# Reshaping a nanobody against an ASCH domain protein

The starting design was a 118-residue nanobody that sat against helices and loops of its target, an ASCH domain-containing protein from Hyphomicrobium. Nothing was tested at the bench: all structures and effects on binding were predicted by a model.

Target sequence: MVAINFQAQFVFDIRAGVKTQTIRQTARCKSGDELQLYTGQRTKACELIGTATCAICEPITIADDFLAVRHWRLPAGDAEHIAKIDGFASLAAMRDWFRERYGLPFTGHRIMWHDFKNANGEG

Starting nanobody: EVQLVESGGGLVQPGGSLRLSCAASDYSLSEMSMGWYRQAPGKGREFVAAITSGGGTGYADSVKGRFTISRDNSKNTVYLQMNSLRAEDTAVYYCAANYKTYDSKIYWGQGTQVTVSS

Predicted structure:
């Protein structure tokens, strides 16, 4: 089992099945691993969002003028799709987010999941 | 600051229906993702349903098929239609919202009581 923490702005997109991936600087999961998706880890607001199965864990580069996955630069439409399933309104919004936090080019891993199940949460 | 007000709670018999509403003042809900949570006495807060700004929806397994979340952006309101109510649905129901422009905070309403009792 691999635990992944998310900022609050992504929680409802995950719960509704709109956000089905995350992009991380490092990755400790592989295809088939069980994922536990959390928000607010190390805080009183800690909540299990749900569970999923890792479908893909693969290298990604976010640059000012391209996205690349496994060394292949993506067509513009594919790059926009990645931004949307990562929970951003557009590729430009995703680039701005990563630029502000890490600088571009950013290299890391995209982690996609399937079979997401919402946690009910009992206290 | 987003202000959320729930309404529509009450006392209902098992098998009955209620429709909860969540209205916002001062901010448009059209750019927010929204959810309903509930908390029964002595229990932790439990996820019920979510709806994104784009209309995607998700449900807890315990309510799937019985509850429907929807939004009416012209009325700045999100709804939870609750059908086939059971005693275990008794709780205070809270509306929650998250603004999509990188806000790291979930905004909560004050809650509305739903009691399912024969």
């Amino acid at each position: 089992m691999v635990a992944i923490n998310f900022q609050a702005q992504f929680v409802f997109d995950i719960r509704a099945g709109v956000k089905t991936q995350t992009i991380r600087q490092t990755a400790r999961c592989k295809s088939g691993d069980e994922l536990q998706l959390y928000t607010g880890q190390r805080t009183k607001a800690c909540e299990l969002i749900g569970t999923a199965t890792c479908a893909i864990c693969e290298p990604i580069t976010i640059a000012d003028d391209f996205l690349a996955v496994r060394h292949w630069r993506l067509p513009a439409g594919d790059a926009e799709h990645i931004a949307k399933i990562d929970g951003f309104a557009s590729l430009a919004a995703m680039r701005d987010w990563f630029r502000e936090r890490y600088g571009l080019p950013f290299t890391g891993h995209r982690i996609m999941w399937h079979d997401f199940k919402n946690a009910n949460g009992e206290g | 600051e987003v202000q959320l007000v729930e309404s529509g709670g009450g006392l209902v018999q098992p098998g009955g229906s209620l429709r909860l509403s969540c209205a916002a003042s001062d901010y448009s809900l059209s750019e927010m993702s929204m959810g309903w949570y509930r908390q029964a006495p002595g229990k932790g807060r439990e996820f019920v349903a979510a709806i994104t700004s784009g209309g995607g929806t998700g449900y807890a397994d315990s309510v799937k098929g019985r509850f429907t979340i929807s939004r009416d952006n012209s009325k700045n309101t999100v709804y939870l239609q609750m059908n086939s109510l059971r005693a275990e649905d008794t709780a205070v129901y809270y509306c929650a919202a998250n603004y999509k422009t990188y806000d790291s905070k979930i905004y909560w309403g004050q809650g509305t009581q739903v009691t399912v009792s024969s």

Numbering runs sequentially along each chain and follows no antibody scheme.

The target's Phe12 lay at the centre, surrounded by the binder's Ser33 (CDR1), Tyr37 (framework), Ala50 (CDR2), and Ala96 and Asn98 (CDR3). Beside it, target Asp13 made a hydrogen bond with binder Ser33 and a salt bridge with binder Lys100. Framework residues also reached the target's Arg15, Glu47, Asn118 and Asn120.

Each mutant was built on, and compared with, the best design so far, called the baseline. All changes were in the binder.

## Ser33 to Asn

Carrying Ser33 to Asn, the binder formed an interaction predicted to roughly match the baseline's. Asparagine, another small polar residue, kept both the packing against target Phe12 and the hydrogen bond to Asp13, although binder Thr52 lost touch with that aspartate. Serine stayed.

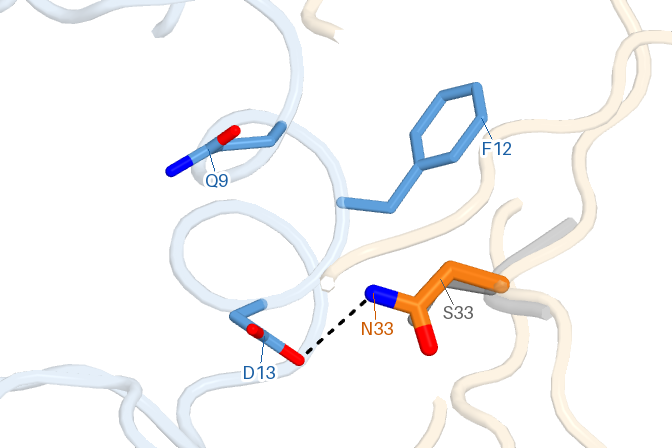
Ser33 to Asn beside target Gln9, Phe12 and Asp13, with the old side chain gray, the new one orange and target residues blue. Dashes in these pictures mark polar contacts in a single prediction; only those that persist from model to model count as bonds in the text.

## Thr57 to Val

Following Thr57 to Val, the complex showed essentially unchanged predicted binding. Either side chain only grazed target Ala16, so swapping a hydroxyl for a methyl at this edge of CDR2 probably had little to act on. Threonine remained.

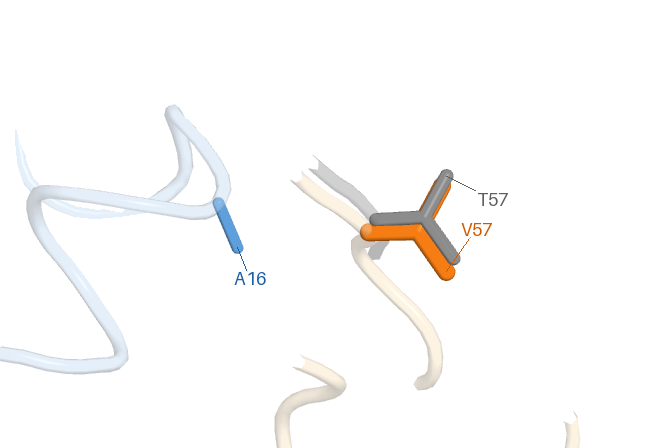
Thr57 to Val near target Ala16.

## Tyr102 to Pro

For this binder, Tyr102 to Pro was predicted to help binding. The CDR3 tyrosine had merely brushed target Gln9, whereas proline rested against target Trp97, and binder Thr101 gained a backbone hydrogen bond to Gln9. Proline pairs well with aromatic rings and may also have steadied the loop. This became the baseline.

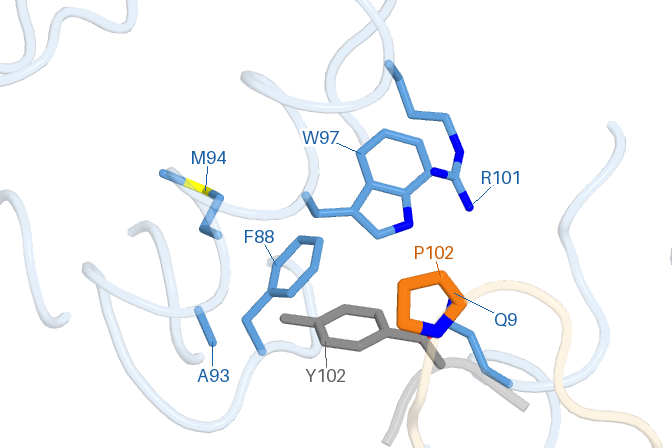
Tyr102 to Pro with target residues including Gln9, Phe88 and Trp97.

## Ser33 to Gly, Gly58 to Tyr, Ala96 to Trp

When Ser33 to Gly, Gly58 to Tyr and Ala96 to Trp were introduced, predicted binding declined sharply. The binder could no longer be placed reliably, so any explanation rests on the old contacts. Glycine lacked the hydroxyl that had served target Asp13, tryptophan may have crowded target Phe12, and tyrosine added bulk to CDR2 near target Arg15 and Ala16. None was kept.

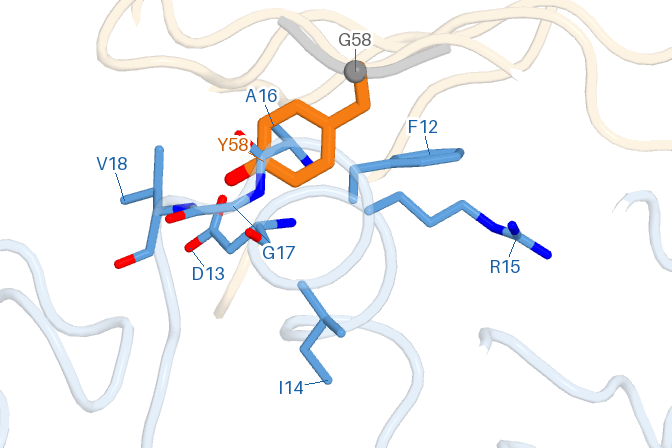
Gly58 to Tyr, laid onto the earlier design's pose, near target Arg15 and Ala16.

## Asn98 to Thr

The Asn98 to Thr mutant was predicted to bind better. Threonine preserved this CDR3 position's packing against target Gln9 and Phe12 and added Ala8. Its methyl-bearing branch plausibly suited this partly nonpolar helix surface better than an amide did. The change was carried forward.

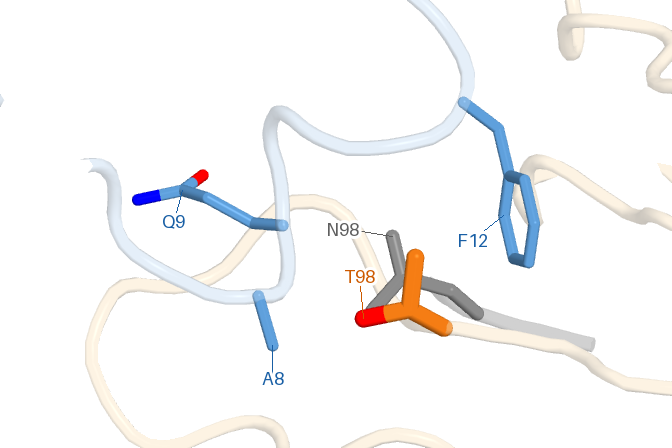
Asn98 to Thr beside target Ala8, Gln9 and Phe12.

## Ser33 to Asn, Pro102 to Thr, Lys105 to Trp

With Ser33 to Asn, Pro102 to Thr and Lys105 to Trp, the modelled interaction was far weaker than the baseline's. No dependable arrangement of the complex emerged. Asn33 had been tolerated alone earlier, which cast more suspicion on removing the proline from target Trp97 or adding a bulky ring near target Ala8. The baseline stood.

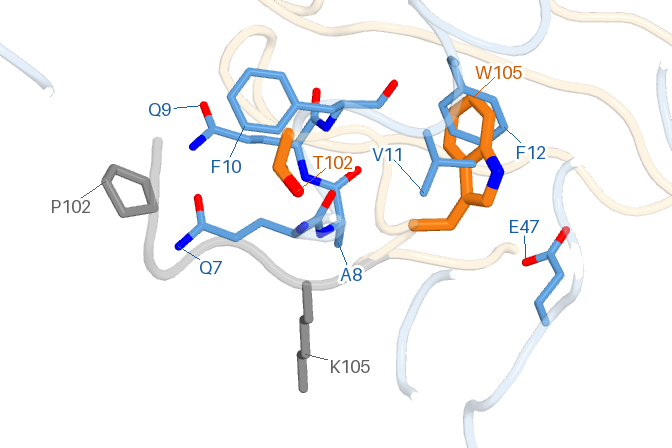
Pro102 to Thr and Lys105 to Trp, overlaid on the earlier design's pose, with target Ala8, Gln9 and Phe12.

## Gly58 to Asn, Ala96 to Val, Thr101 to Ile

After Gly58 to Asn, Ala96 to Val and Thr101 to Ile, the complex showed severely impaired predicted binding, and its geometry was uncertain. Binder Gly58 had skimmed target Arg15 and Ala16, Ala96 had leaned on Phe12, and Thr101 had made a backbone hydrogen bond to Gln9. All three grew, so crowding was plausible, but no single change could be blamed. All were dropped.

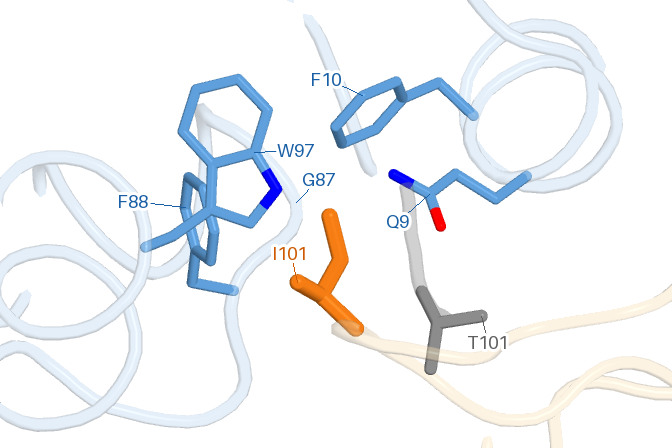
Thr101 to Ile with target Gln9, Phe10, Phe88 and Trp97.

## Met34 to Ala, Thr101 to Pro, Asp103 to Asn

Together, Met34 to Ala, Thr101 to Pro and Asp103 to Asn helped predicted binding. Position 101 traded its backbone hydrogen bond for packing against target Gln9, Phe10 and Phe88, while binder Lys100 lost a hydrogen bond to the backbone of target Gly87. Position 34 remained marginal to target Phe12, and Asn103 just reached Gln9, where aspartate had held no steady contact.

Seating proline against two aromatic rings was the most visible gain, though its contribution was not isolated. All three changes entered the baseline.

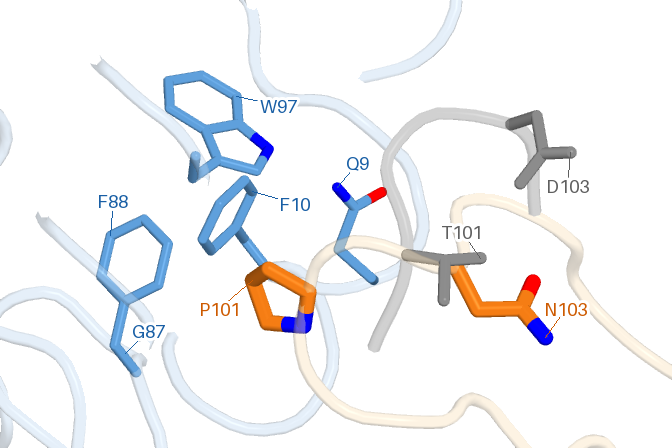
Thr101 to Pro and Asp103 to Asn with target Gln9, Phe10, Gly87 and Phe88.

## Gly56 to Pro, Tyr99 to His, Ser104 to Thr

When Gly56 to Pro, Tyr99 to His and Ser104 to Thr were added, computed binding fell steeply. The contacts did not explain this: Pro56 and Thr104 made firmer contact with target Val18 and Gln9, respectively, and position 99 still only grazed Gln9. Strain within the binder's loops was one possibility. The mutant was discarded.

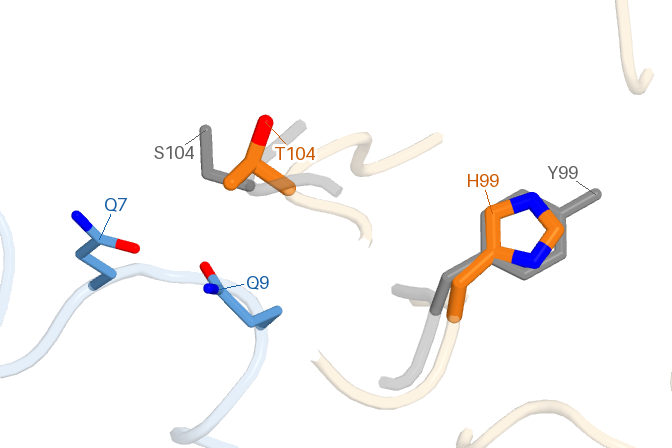
Ser104 to Thr and Tyr99 to His near target Gln7 and Gln9.

## Ser33 to Asn, Gly58 to Glu, Tyr59 to Phe

The mutant combining Ser33 to Asn, Gly58 to Glu and Tyr59 to Phe was predicted to bind far worse, with no trustworthy placement on the target. Binder positions 58 and 59 had both lightly touched target Asn118. Glutamate might seem a natural partner for nearby target Arg15, but position 58 may need glycine's small size or backbone freedom. Nothing was carried forward.

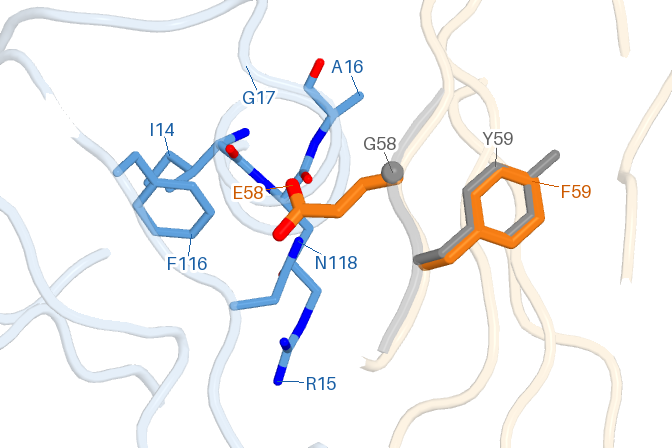
Gly58 to Glu and Tyr59 to Phe, laid onto the earlier design's pose, near target Arg15, Ala16 and Asn118.

## Lys100 to Asn

Carrying Lys100 to Asn, the binder formed a far weaker predicted interaction than the baseline. The salt bridge from CDR3 to target Asp13 vanished, leaving a glancing contact with Gln9. Asparagine has neither lysine's charge nor its reach, and because this change came alone, it pointed to that ion pair as an anchor. Lysine stayed.

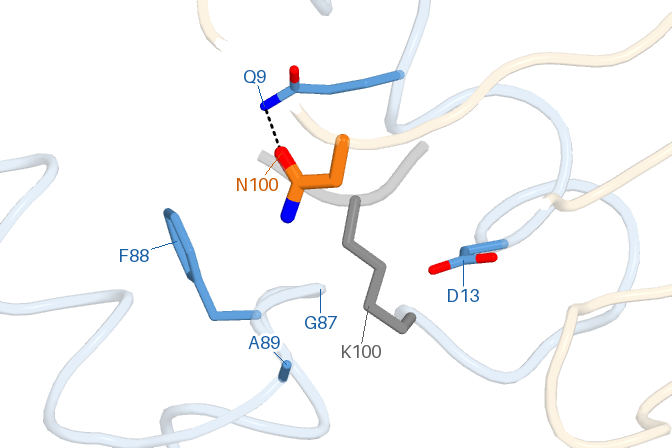
Lys100 to Asn with target Gln9, Asp13 and Gly87.

## Asn103 to Thr

Following Asn103 to Thr, the complex showed impaired binding in the model. Both CDR3 side chains scarcely met target Gln9, so the contacts offered no explanation. Branched threonine may have suited the loop's shape less well. Asparagine was retained.

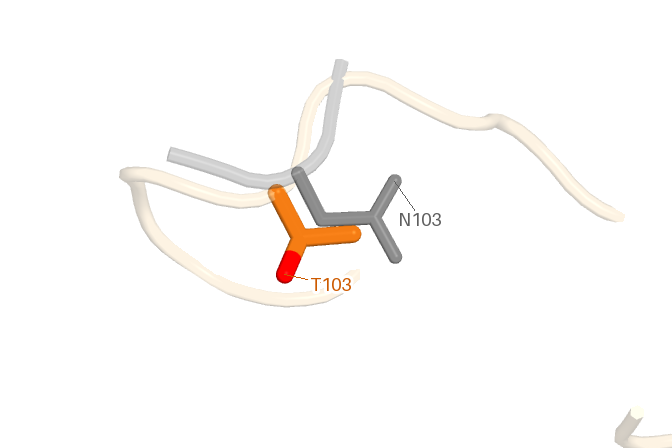
Asn103 to Thr, with no target residue close enough to be drawn.

## Thr98 to Asn

For this binder, returning Thr98 to Asn hindered predicted binding. Asparagine still lay against target Gln9 and gained a hydrogen bond to its backbone, but lost the packing against Phe12. As in the earlier swap, nonpolar contact with this helix appeared to be worth more than an amide. Threonine stayed.

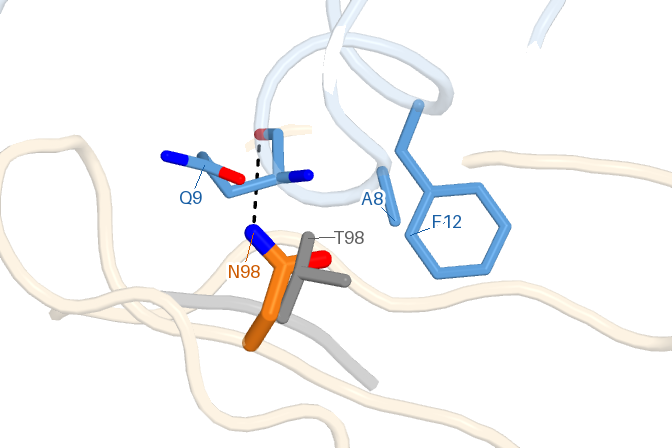
Thr98 to Asn beside target Ala8, Gln9 and Phe12.

## Thr52 to Ser, Gly58 to Ser, Tyr59 to Thr

When Thr52 to Ser, Gly58 to Ser and Tyr59 to Thr were introduced into CDR2, predicted binding declined heavily, and the binder's position became uncertain. Thr52 had rested against target Asp13 and Val18, so losing its methyl may have loosened that fit. Replacing the glycine or the aromatic ring could equally have contributed. The baseline was unchanged.

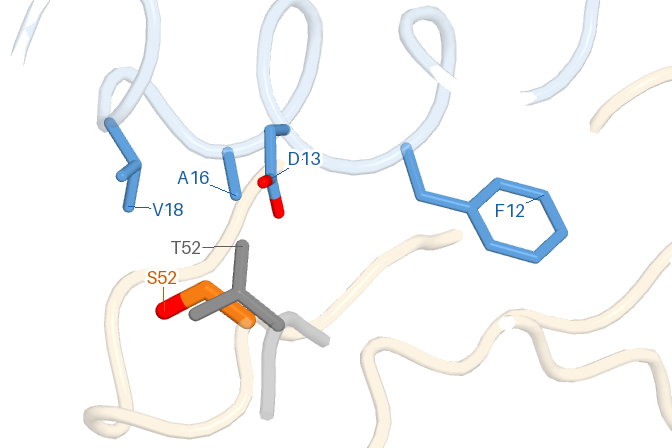
Thr52 to Ser with target Phe12, Asp13, Ala16 and Val18.

## Ala34 to Gly

The Ala34 to Gly mutant was expected to bind about as well as the baseline. This CDR1 position stayed at the fringe of target Phe12, and neighbouring binder Ser33 lost its packing against that ring at no evident cost. Alanine remained.

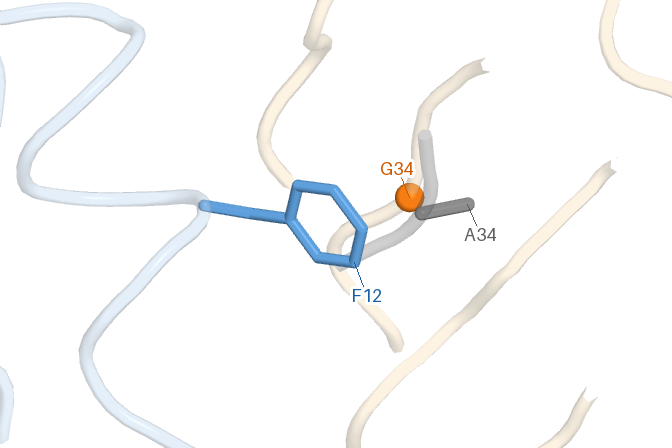
Ala34 to Gly near target Phe12.

## The resulting design

The best design carried Met34 to Ala, Asn98 to Thr, Thr101 to Pro, Tyr102 to Pro and Asp103 to Asn. It was predicted to bind far better than the start, with a confidently modelled interface.

Its sequence: EVQLVESGGGLVQPGGSLRLSCAASDYSLSEMSAGWYRQAPGKGREFVAAITSGGGTGYADSVKGRFTISRDNSKNTVYLQMNSLRAEDTAVYYCAATYKPPNSKIYWGQGTQVTVSS

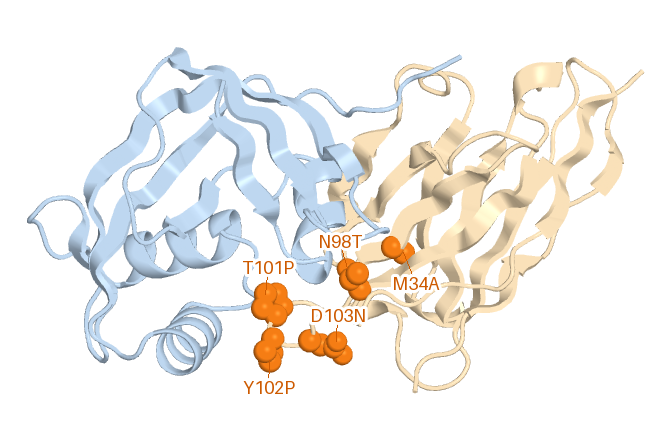
The whole final complex, with the target pale blue, the binder pale orange and side chains that differ from the start as orange spheres.

## What this target wants from a binder

The predictions favored enclosing target Phe12 with the binder's Tyr37 and compact side chains at 33, 50, 96 and 98, where threonine beat asparagine in both directions. Target Asp13 was best served by a long, positive lysine at 100, alongside a small hydrogen-bond donor at 33. Around this core, binder Thr52 met target Val18, Phe47 lay against target Arg15 and Asn118, and Lys43 paired with target Glu122, although binder Glu46 put a like charge nearby.

They also favored proline in CDR3. Pro101, which arrived with two other changes, covered target Phe10 and Phe88. Pro102 helped on its own, though its contact with target Trp97 was not among the final design's main ones.

The clearest things to avoid were losing Lys100 and placing asparagine at 98 or threonine at 103. Every mutant that replaced Gly58 or enlarged Ala96 also fared far worse in prediction. Those changes never came alone, so keeping glycine and alanine there is a precaution rather than a demonstrated requirement.